Student: What surface does this antibody Fv cover on its target, a hemagglutinin from Pseudomonadota?
Target sequence: MKNSVQKSSQQYQGQSVYKATDDVGEYIKKGDQFYLDGQHKDHLEVFDKRGNFRAVLNLDGSLNEAKTKAAEGRKFK
Starting Fv: VH: EVQLVESGGGLVQPGGSLKLSCAASGFTFSDYEMHWVRQASGKGLEWVGRIEDKANNYATAYAASMRGRLTISRDDSKNTAFLQMNSLKSDDTAMYYCVIAADGGVFQWGQGTLVTVSS VL: DIVMTQSPLSLSVTPGEPASISCRSSQSISFYEIIIYLEWYLQKPGQSPQPLIYLGSERASGVPDRFSGSGSGTDFTLKIIRVEAEDAGTYYCMQFYQFPLTFGQGTRLEIK

Folding the sequences together gives this model.
Amino acid sequence: MKNSVQKSSQQYQGQSVYKATDDVGEYIKKGDQFYLDGQHKDHLEVFDKRGNFRAVLNLDGSLNEAKTKAAEGRKFK
Amino acid sequence: EVQLVESGGGLVQPGGSLKLSCAASGFTFSDYEMHWVRQASGKGLEWVGRIEDKANNYATAYAASMRGRLTISRDDSKNTAFLQMNSLKSDDTAMYYCVIAADGGVFQWGQGTLVTVSS
Amino acid sequence: DIVMTQSPLSLSVTPGEPASISCRSSQSISFYEIIIYLEWYLQKPGQSPQPLIYLGSERASGVPDRFSGSGSGTDFTLKIIRVEAEDAGTYYCMQFYQFPLTFGQGTRLEIK
């Protein structure tokens, strides 16, 4: 799993942004960007390489369906 | 600069009540969830509970040991969170801290306010 | 509840010598070994806890590089390369993977 991500120099809300170099679990695809939410530290936010929203994950990597639906259309950057 | 300042502690008799305040500044308070953590003298740290922000409907959670005796609330217009404690017991004597998941990757702590429950 | 167990509970170190503090969780507290939901604190006498290390290995702002955090799975370590007098106090680990948030029982570091 560590070989499937690269920590970037970019930060968001004081959290490092990770870039997937391979798929990570079910909801993070190669090229995706993700980070731990800094304001609550209770979920991960996932965007594709172009910054389009993909998913909100619980800390264990499972999909947070309610927050994912609420965040549809968000743009990172 | 992020600042959290607790107040409202003091001496109270067993069975009494206290309301603690946590005044926040230096950040957009309404976007952040707030936690309370306590520490009895010479002892470890114990999470007491939290209140989420408006976007998460101000949802609360409490430690099992404190359930039924606490209410956490907030007033975003005053940048203040509150901890209402009822039916206080001597083993509730502790320093009470407010804690926030602040920008910069860490949890930020206030200075604490001392609650002493003694007859 | 996730139990966090620290060892040693107390140590005394000569200035300039290294110190190592262990924290063990009763279950994994990470996302695929990528993000570790663990923070280290120093509480100096008479003060509130102050963050040292977040996400298992990242130094908080202003923390000297003599402090480092490492670990994976359920085993985590805080190291101080060369202890200084200002490092005296009690060190705590905390997990925020799930509620309730839980802390190690603390490690008291004394400077000889």
């Amino acid at each position: 799993m560590k070989n499937s991500v690269q920590k970037s120099s970019q930060q968001y809300q004081g959290q490092s942004v990770y870039k997937a170099t391979d798929d990570v679990g079910e909801y993070i695809k190669k090229g995706d960007q993700f980070y731990l939410d800094g304001q609550h530290k209770d979920h991960l936010e996932v965007f594709d390489k172009r910054g389009n929203f993909r998913a909100v994950l619980n800390l264990d990597g499972s999909l947070n369906e309610a927050k994912t639906k609420a965040a549809e259309g968000r743009k990172f950057k | 600069e992020v600042q959290l300042v607790e107040s409202g502690g003091g001496l109270v008799q067993p069975g009494g009540s206290l309301k603690l305040s946590c005044a926040a500044s230096g950040f957009t308070f309404s976007d952040y969830e707030m936690h309370w953590v306590r520490q009895a003298s010479g002892k470890g740290l114990e999470w007491v509970g939290r209140i989420e922000d408006k976007a998460n409907n101000y949802a609360t959670a409490y430690a099992a040991s404190m359930r039924g005796r606490l209410t956490i609330s907030r007033d975003d217009s005053k940048n203040t969170a509150f901890l209402q404690m009822n039916s206080l017991k001597s083993d509730d004597t502790a320093m009470y801290y407010c804690v926030i998941a602040a920008d910069g990757g860490v949890f930020q702590w206030g200075q604490g306010t001392l609650v002493t429950v003694s007859s | 509840d996730i139990v966090m167990t620290q060892s040693p509970l107390s140590l005394s170190v000569t200035p300039g010598e290294p110190a190592s503090i262990s924290c063990r969780s009763s279950q994994s507290i990470s996302f695929y070994e990528i993000i570790i939901y663990l923070e280290w604190y120093l509480q100096k006498p008479g003060q509130s806890p102050q963050p040292l290390i977040y996400l298992g290995s990242e130094r908080a702002s202003g923390v000297p590089d003599r402090f480092s955090g490492s670990g994976s799975g359920t085993d985590f370590t805080l190291k101080i390369i060369r202890v200084e007098a200002e490092d005296a106090g009690t060190y705590y680990c905390m997990q925020f993977y799930q509620f309730p948030l839980t802390f190690g029982q603390g490690t008291r570091l004394e400077i000889k």

Tutor: The light chain covers a largely hydrophobic patch, and the heavy chain meets a polar loop beside it. Binder residues carry H: or L:, numbered sequentially along each chain; target residues have no prefix. All structures and binding effects here are model predictions, and experiments might disagree.

Student: My colleague thinks the first step, L:Y37H, weakens binding. Is that so?

Tutor: Yes, greatly, by prediction. This CDR-L1 tyrosine rests on L59 and hydrogen-bonds to its backbone. With histidine, no reliable complex emerges; a smaller, more polar ring probably suits that leucine poorly.

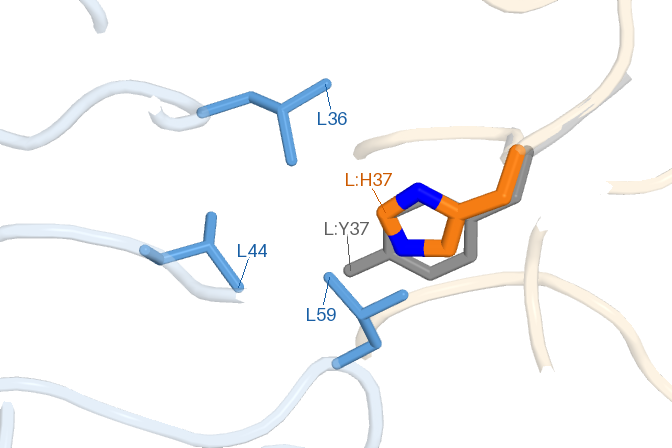
L:Y37H near L36, L44 and L59, with the old side chain gray, the new one orange and target residues blue. Dashes in these pictures mark polar contacts in a single prediction; the text goes by what most predictions agree on, which may be fewer bonds.

Student: Would you expect H:G105L, L:Y32F and L:Y97D to help?

Tutor: No, they should hinder binding severely. Originally, the glycine's backbone bonds to K41, L:Y32 covers M1, V24 and G25, and L:Y97 lies against L59 and D60. The variant has no dependable pose, though aspartate beside D60 could be repelled.

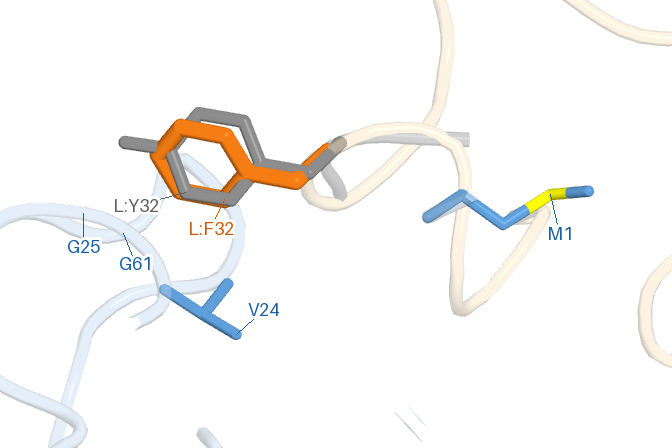
L:Y32F with M1, V24, G25 and G61.

Student: Consider H:A101P, H:G105D and L:I34V. Do they raise, lower or preserve binding?

Tutor: They roughly preserve predicted binding, so the start remains the current lead. Proline keeps K41 but loses H40, and valine retains only V5 and Y18 from isoleucine's broad patch. Aspartate trades the K41 bond for bonds to S16, perhaps compensating.

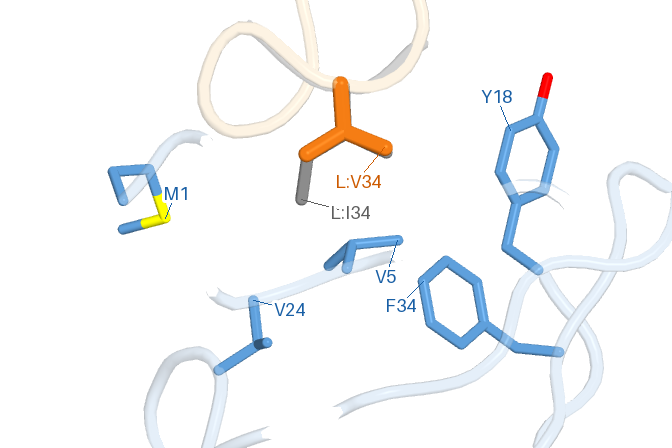
L:I34V with M1, V5, Y18, V24 and F34.

Student: Do H:F107D, L:I34Y and L:L55F improve affinity?

Tutor: No, computed affinity falls. Aspartate replaces ring packing on K41 with a salt bridge, and L:F55 settles against Q15 and L36. Tyrosine bonds to the S4 backbone but keeps only V5 of the old patch. Lost hydrophobic contact may outweigh the additions.

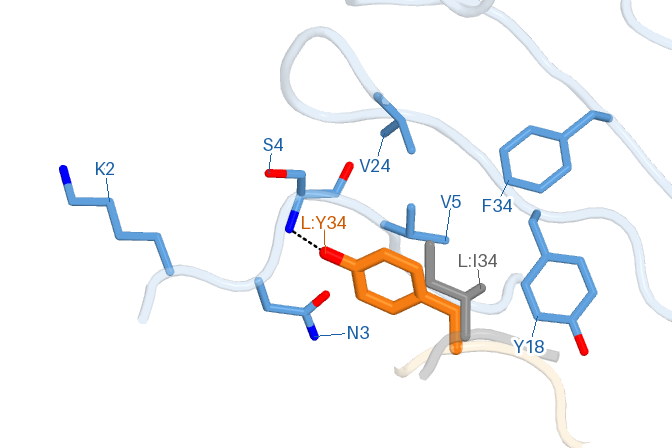
L:I34Y with S4, V5, Y18, V24 and F34.

Student: How does binding shift, if at all, with H:Y32K, L:F96I and L:Y97W?

Tutor: Downward, in the model. Lysine still meets Q39, and tryptophan still covers L59 and D60. Isoleucine in CDR-L3 keeps K41 but loses L36, a possible cause.

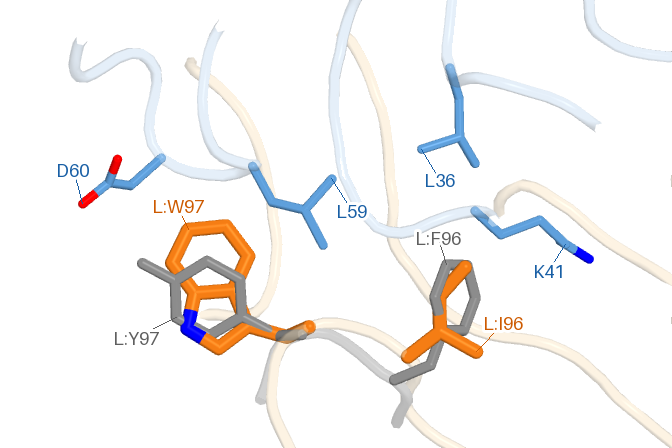
L:F96I and L:Y97W with L36, K41, L59 and D60.

Student: Gain, loss or no change from L:Y32I?

Tutor: Essentially no predicted change. Isoleucine keeps M1 and V24 and exchanges G25 for V5, suggesting this spot accepts a hydrophobic side chain without a ring.

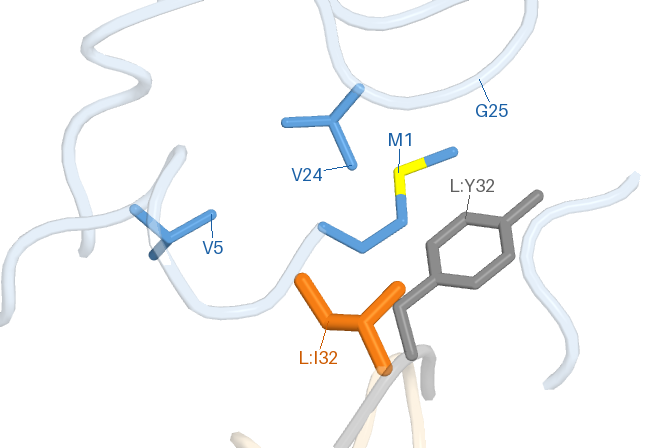
L:Y32I with M1, V5, V24 and G25.

Student: My colleague expects poorer binding from H:D53E, L:F96M and L:Y97K. Do you agree?

Tutor: Yes, the prediction is far poorer. Glutamate preserves the H40 hydrogen bond, but methionine loses L36 and lysine only grazes L59 and D60. Removing both CDR-L3 rings plausibly loosens the fit.

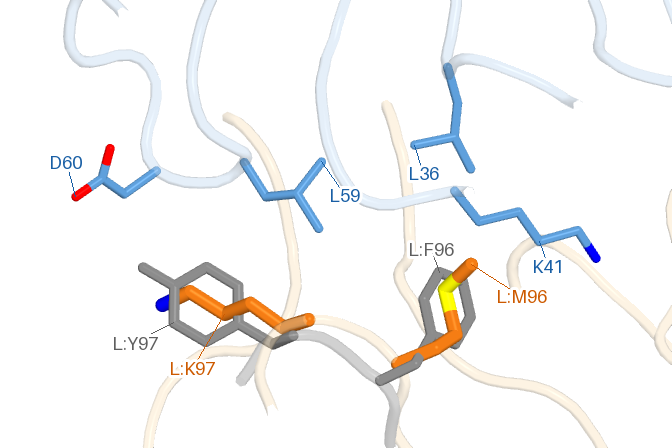
L:F96M and L:Y97K with L36, K41, L59 and D60.

Student: Should H:A101Y, L:Y37D and L:F96L help engagement?

Tutor: No, they should badly hinder it, and no credible pose results. Tyrosine may crowd alanine's place against H40 and K41, aspartate would put charge beside L59, and leucine removes the ring against L36. Any could contribute.

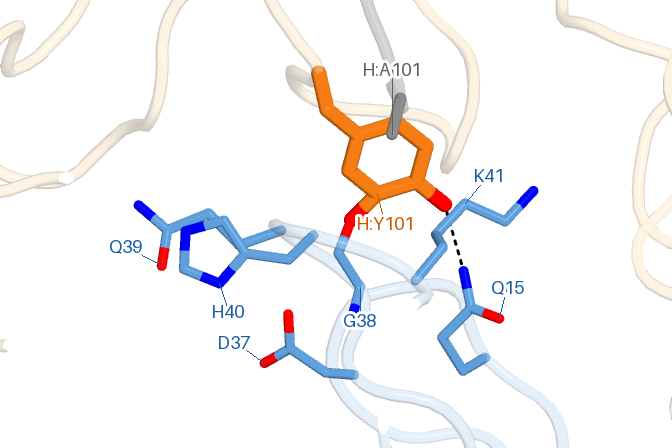
H:A101Y with Q39, H40 and K41.

Student: Take H:D103N, L:I35M and L:Y37L. Is binding raised, lowered or preserved?

Tutor: Lowered, by prediction. Asparagine stays peripheral, and methionine adds Y35 and L44 to its Y18 and F34 contacts. Leucine gives up the L59 backbone bond but touches both L36 and L59. These contacts don't readily explain the decline.

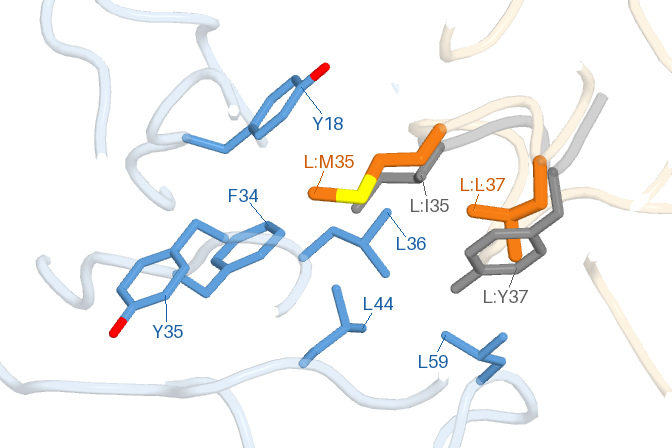
L:I35M and L:Y37L with Y18, F34, Y35, L36, L44 and L59.

Student: Is L:Y54K a gain-of-affinity edit?

Tutor: No, modelled affinity is about the same. This framework tyrosine merely brushes Q11 and G14. Lysine bonds to the G14 backbone, but water probably competes for such an edge contact.

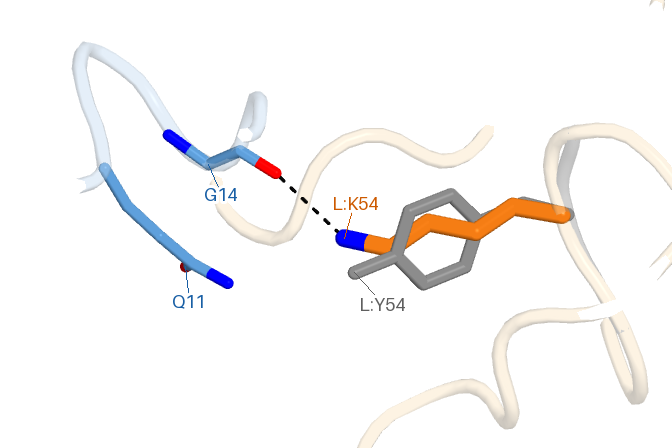
L:Y54K with Q11 and G14.

Student: Can you tell me how binding shifts with H:G105R, L:E39D and L:F96W?

Tutor: It hardly shifts in the prediction. Arginine adds bonds to Q11 and G14, and tryptophan keeps L36 and K41 while reaching L59. The shorter aspartate loses the K41 salt bridge, so gains and losses may cancel.

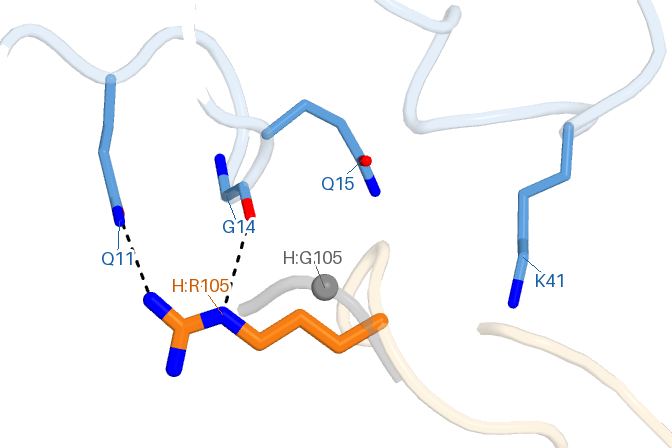
H:G105R with Q11, G14, Q15 and K41.

Student: Gain, loss or no change from L:E33D, L:Y37F and L:E58D?

Tutor: A predicted gain, making this the current lead. L:D33 goes from grazing K2 to bonding with its backbone and touching M1, while L:D58 keeps the K7 salt bridge. Phenylalanine drops the L59 hydrogen bond but lies against both L36 and L59. That bond seems dispensable, though no edit can take sole credit.

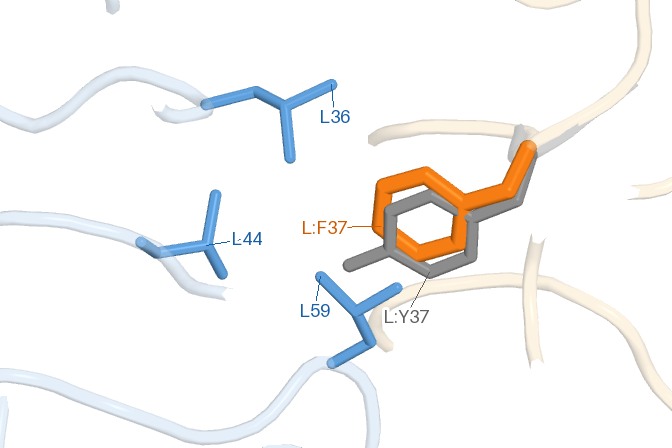
L:Y37F with L36, L44 and L59.

Student: Is my colleague correct that H:E33S binds more poorly than the current lead?

Tutor: No, it is predicted to bind more strongly, and is carried forward. This CDR-H1 glutamate touches H40 but sits near the negative D42. Serine likely relieves that repulsion, and its backbone now bonds to the backbone of Q39.

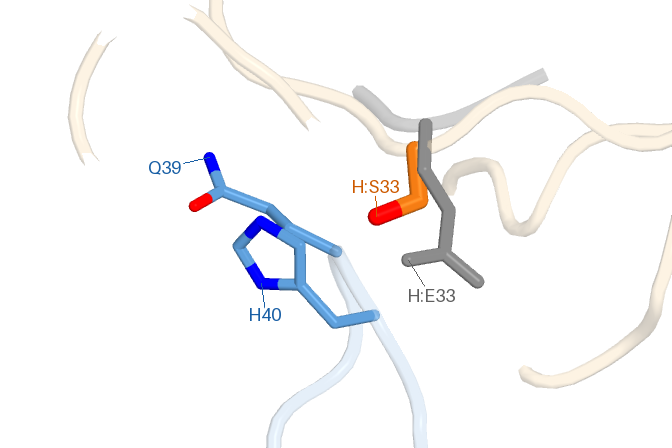
H:E33S with Q39 and H40.

Student: Would you expect H:A101P with H:G105S to help?

Tutor: Yes, it should, and both join the current lead. Here alanine touches only K41, whereas proline spans Q39, H40 and K41 and may stiffen CDR-H3. Serine keeps the backbone bond to K41 and trades one to Q15 for one to G14. Proline also appears in an earlier neutral step, so its neighbors may matter.

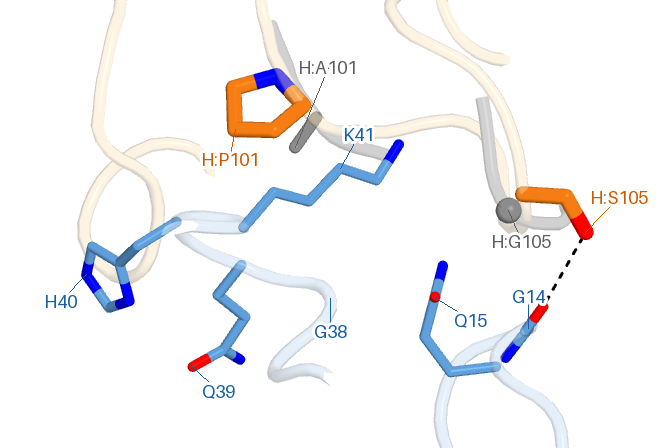
H:A101P and H:G105S with G14, Q15, Q39, H40 and K41.

Student: Consider H:S33A and H:A102E. What happens to binding?

Tutor: The model lowers it. Alanine keeps the Q39 backbone bond, and position H:102 goes from slight contact with K41 to a backbone bond. The contacts leave this unexplained; the lost hydroxyl or added charge might be responsible.

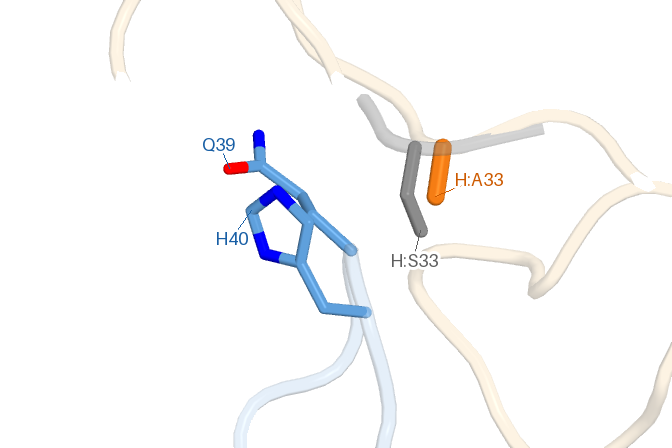
H:S33A with Q39 and H40.

Student: Do H:Y32S, H:P101L and L:F96Y increase affinity?

Tutor: No, predicted affinity drops sharply. Serine and leucine both lose Q39, and the H:S33 bond to it disappears. Tyrosine loses L36 and only skims K41 and L59. The hold on both surfaces seems to loosen.

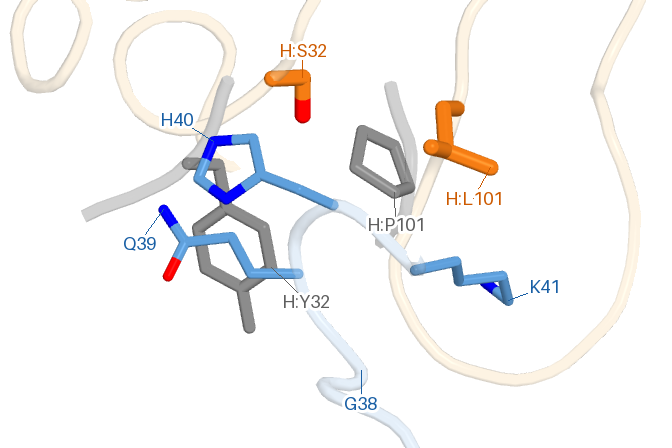
H:P101L and H:Y32S with Q39, H40 and K41.

Student: Which design is best overall?

Tutor: The one carrying H:E33S, H:A101P, H:G105S, L:E33D, L:Y37F and L:E58D, with a confidently modelled interface and far better predicted binding than the start.
Final Fv: VH: EVQLVESGGGLVQPGGSLKLSCAASGFTFSDYSMHWVRQASGKGLEWVGRIEDKANNYATAYAASMRGRLTISRDDSKNTAFLQMNSLKSDDTAMYYCVIPADGSVFQWGQGTLVTVSS VL: DIVMTQSPLSLSVTPGEPASISCRSSQSISFYDIIIFLEWYLQKPGQSPQPLIYLGSDRASGVPDRFSGSGSGTDFTLKIIRVEAEDAGTYYCMQFYQFPLTFGQGTRLEIK

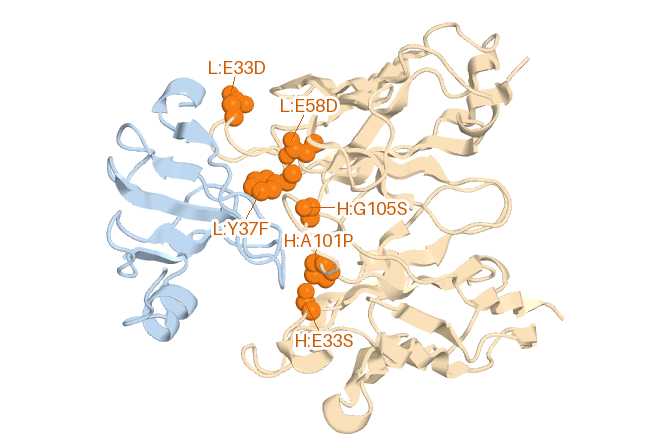
The final complex, with the target pale blue, the binder pale orange and changed side chains as orange spheres.

Student: So what does this target want?

Tutor: The predictions favor hydrophobic cover from the light chain: L:F31 against V24, I28, F34 and L44, aliphatic L:I34 and L:I35 on Y18, and aromatic rings at L:37, L:96 and L:97 around L36 and L59. An acid at L:58 pairs with K7.

Along Q39 to K41, they favor compact residues, H:S33, H:P101 and H:S105, supported by the rings of H:Y32 and H:F107 and the H:D53 bond to H40. They disfavor an acid at H:33 near D42 and histidine at L:37. Less certainly, since those edits come in groups, they disfavor charges at L:37 or L:97, bulk at H:101 and losing the L:96 contact with L36.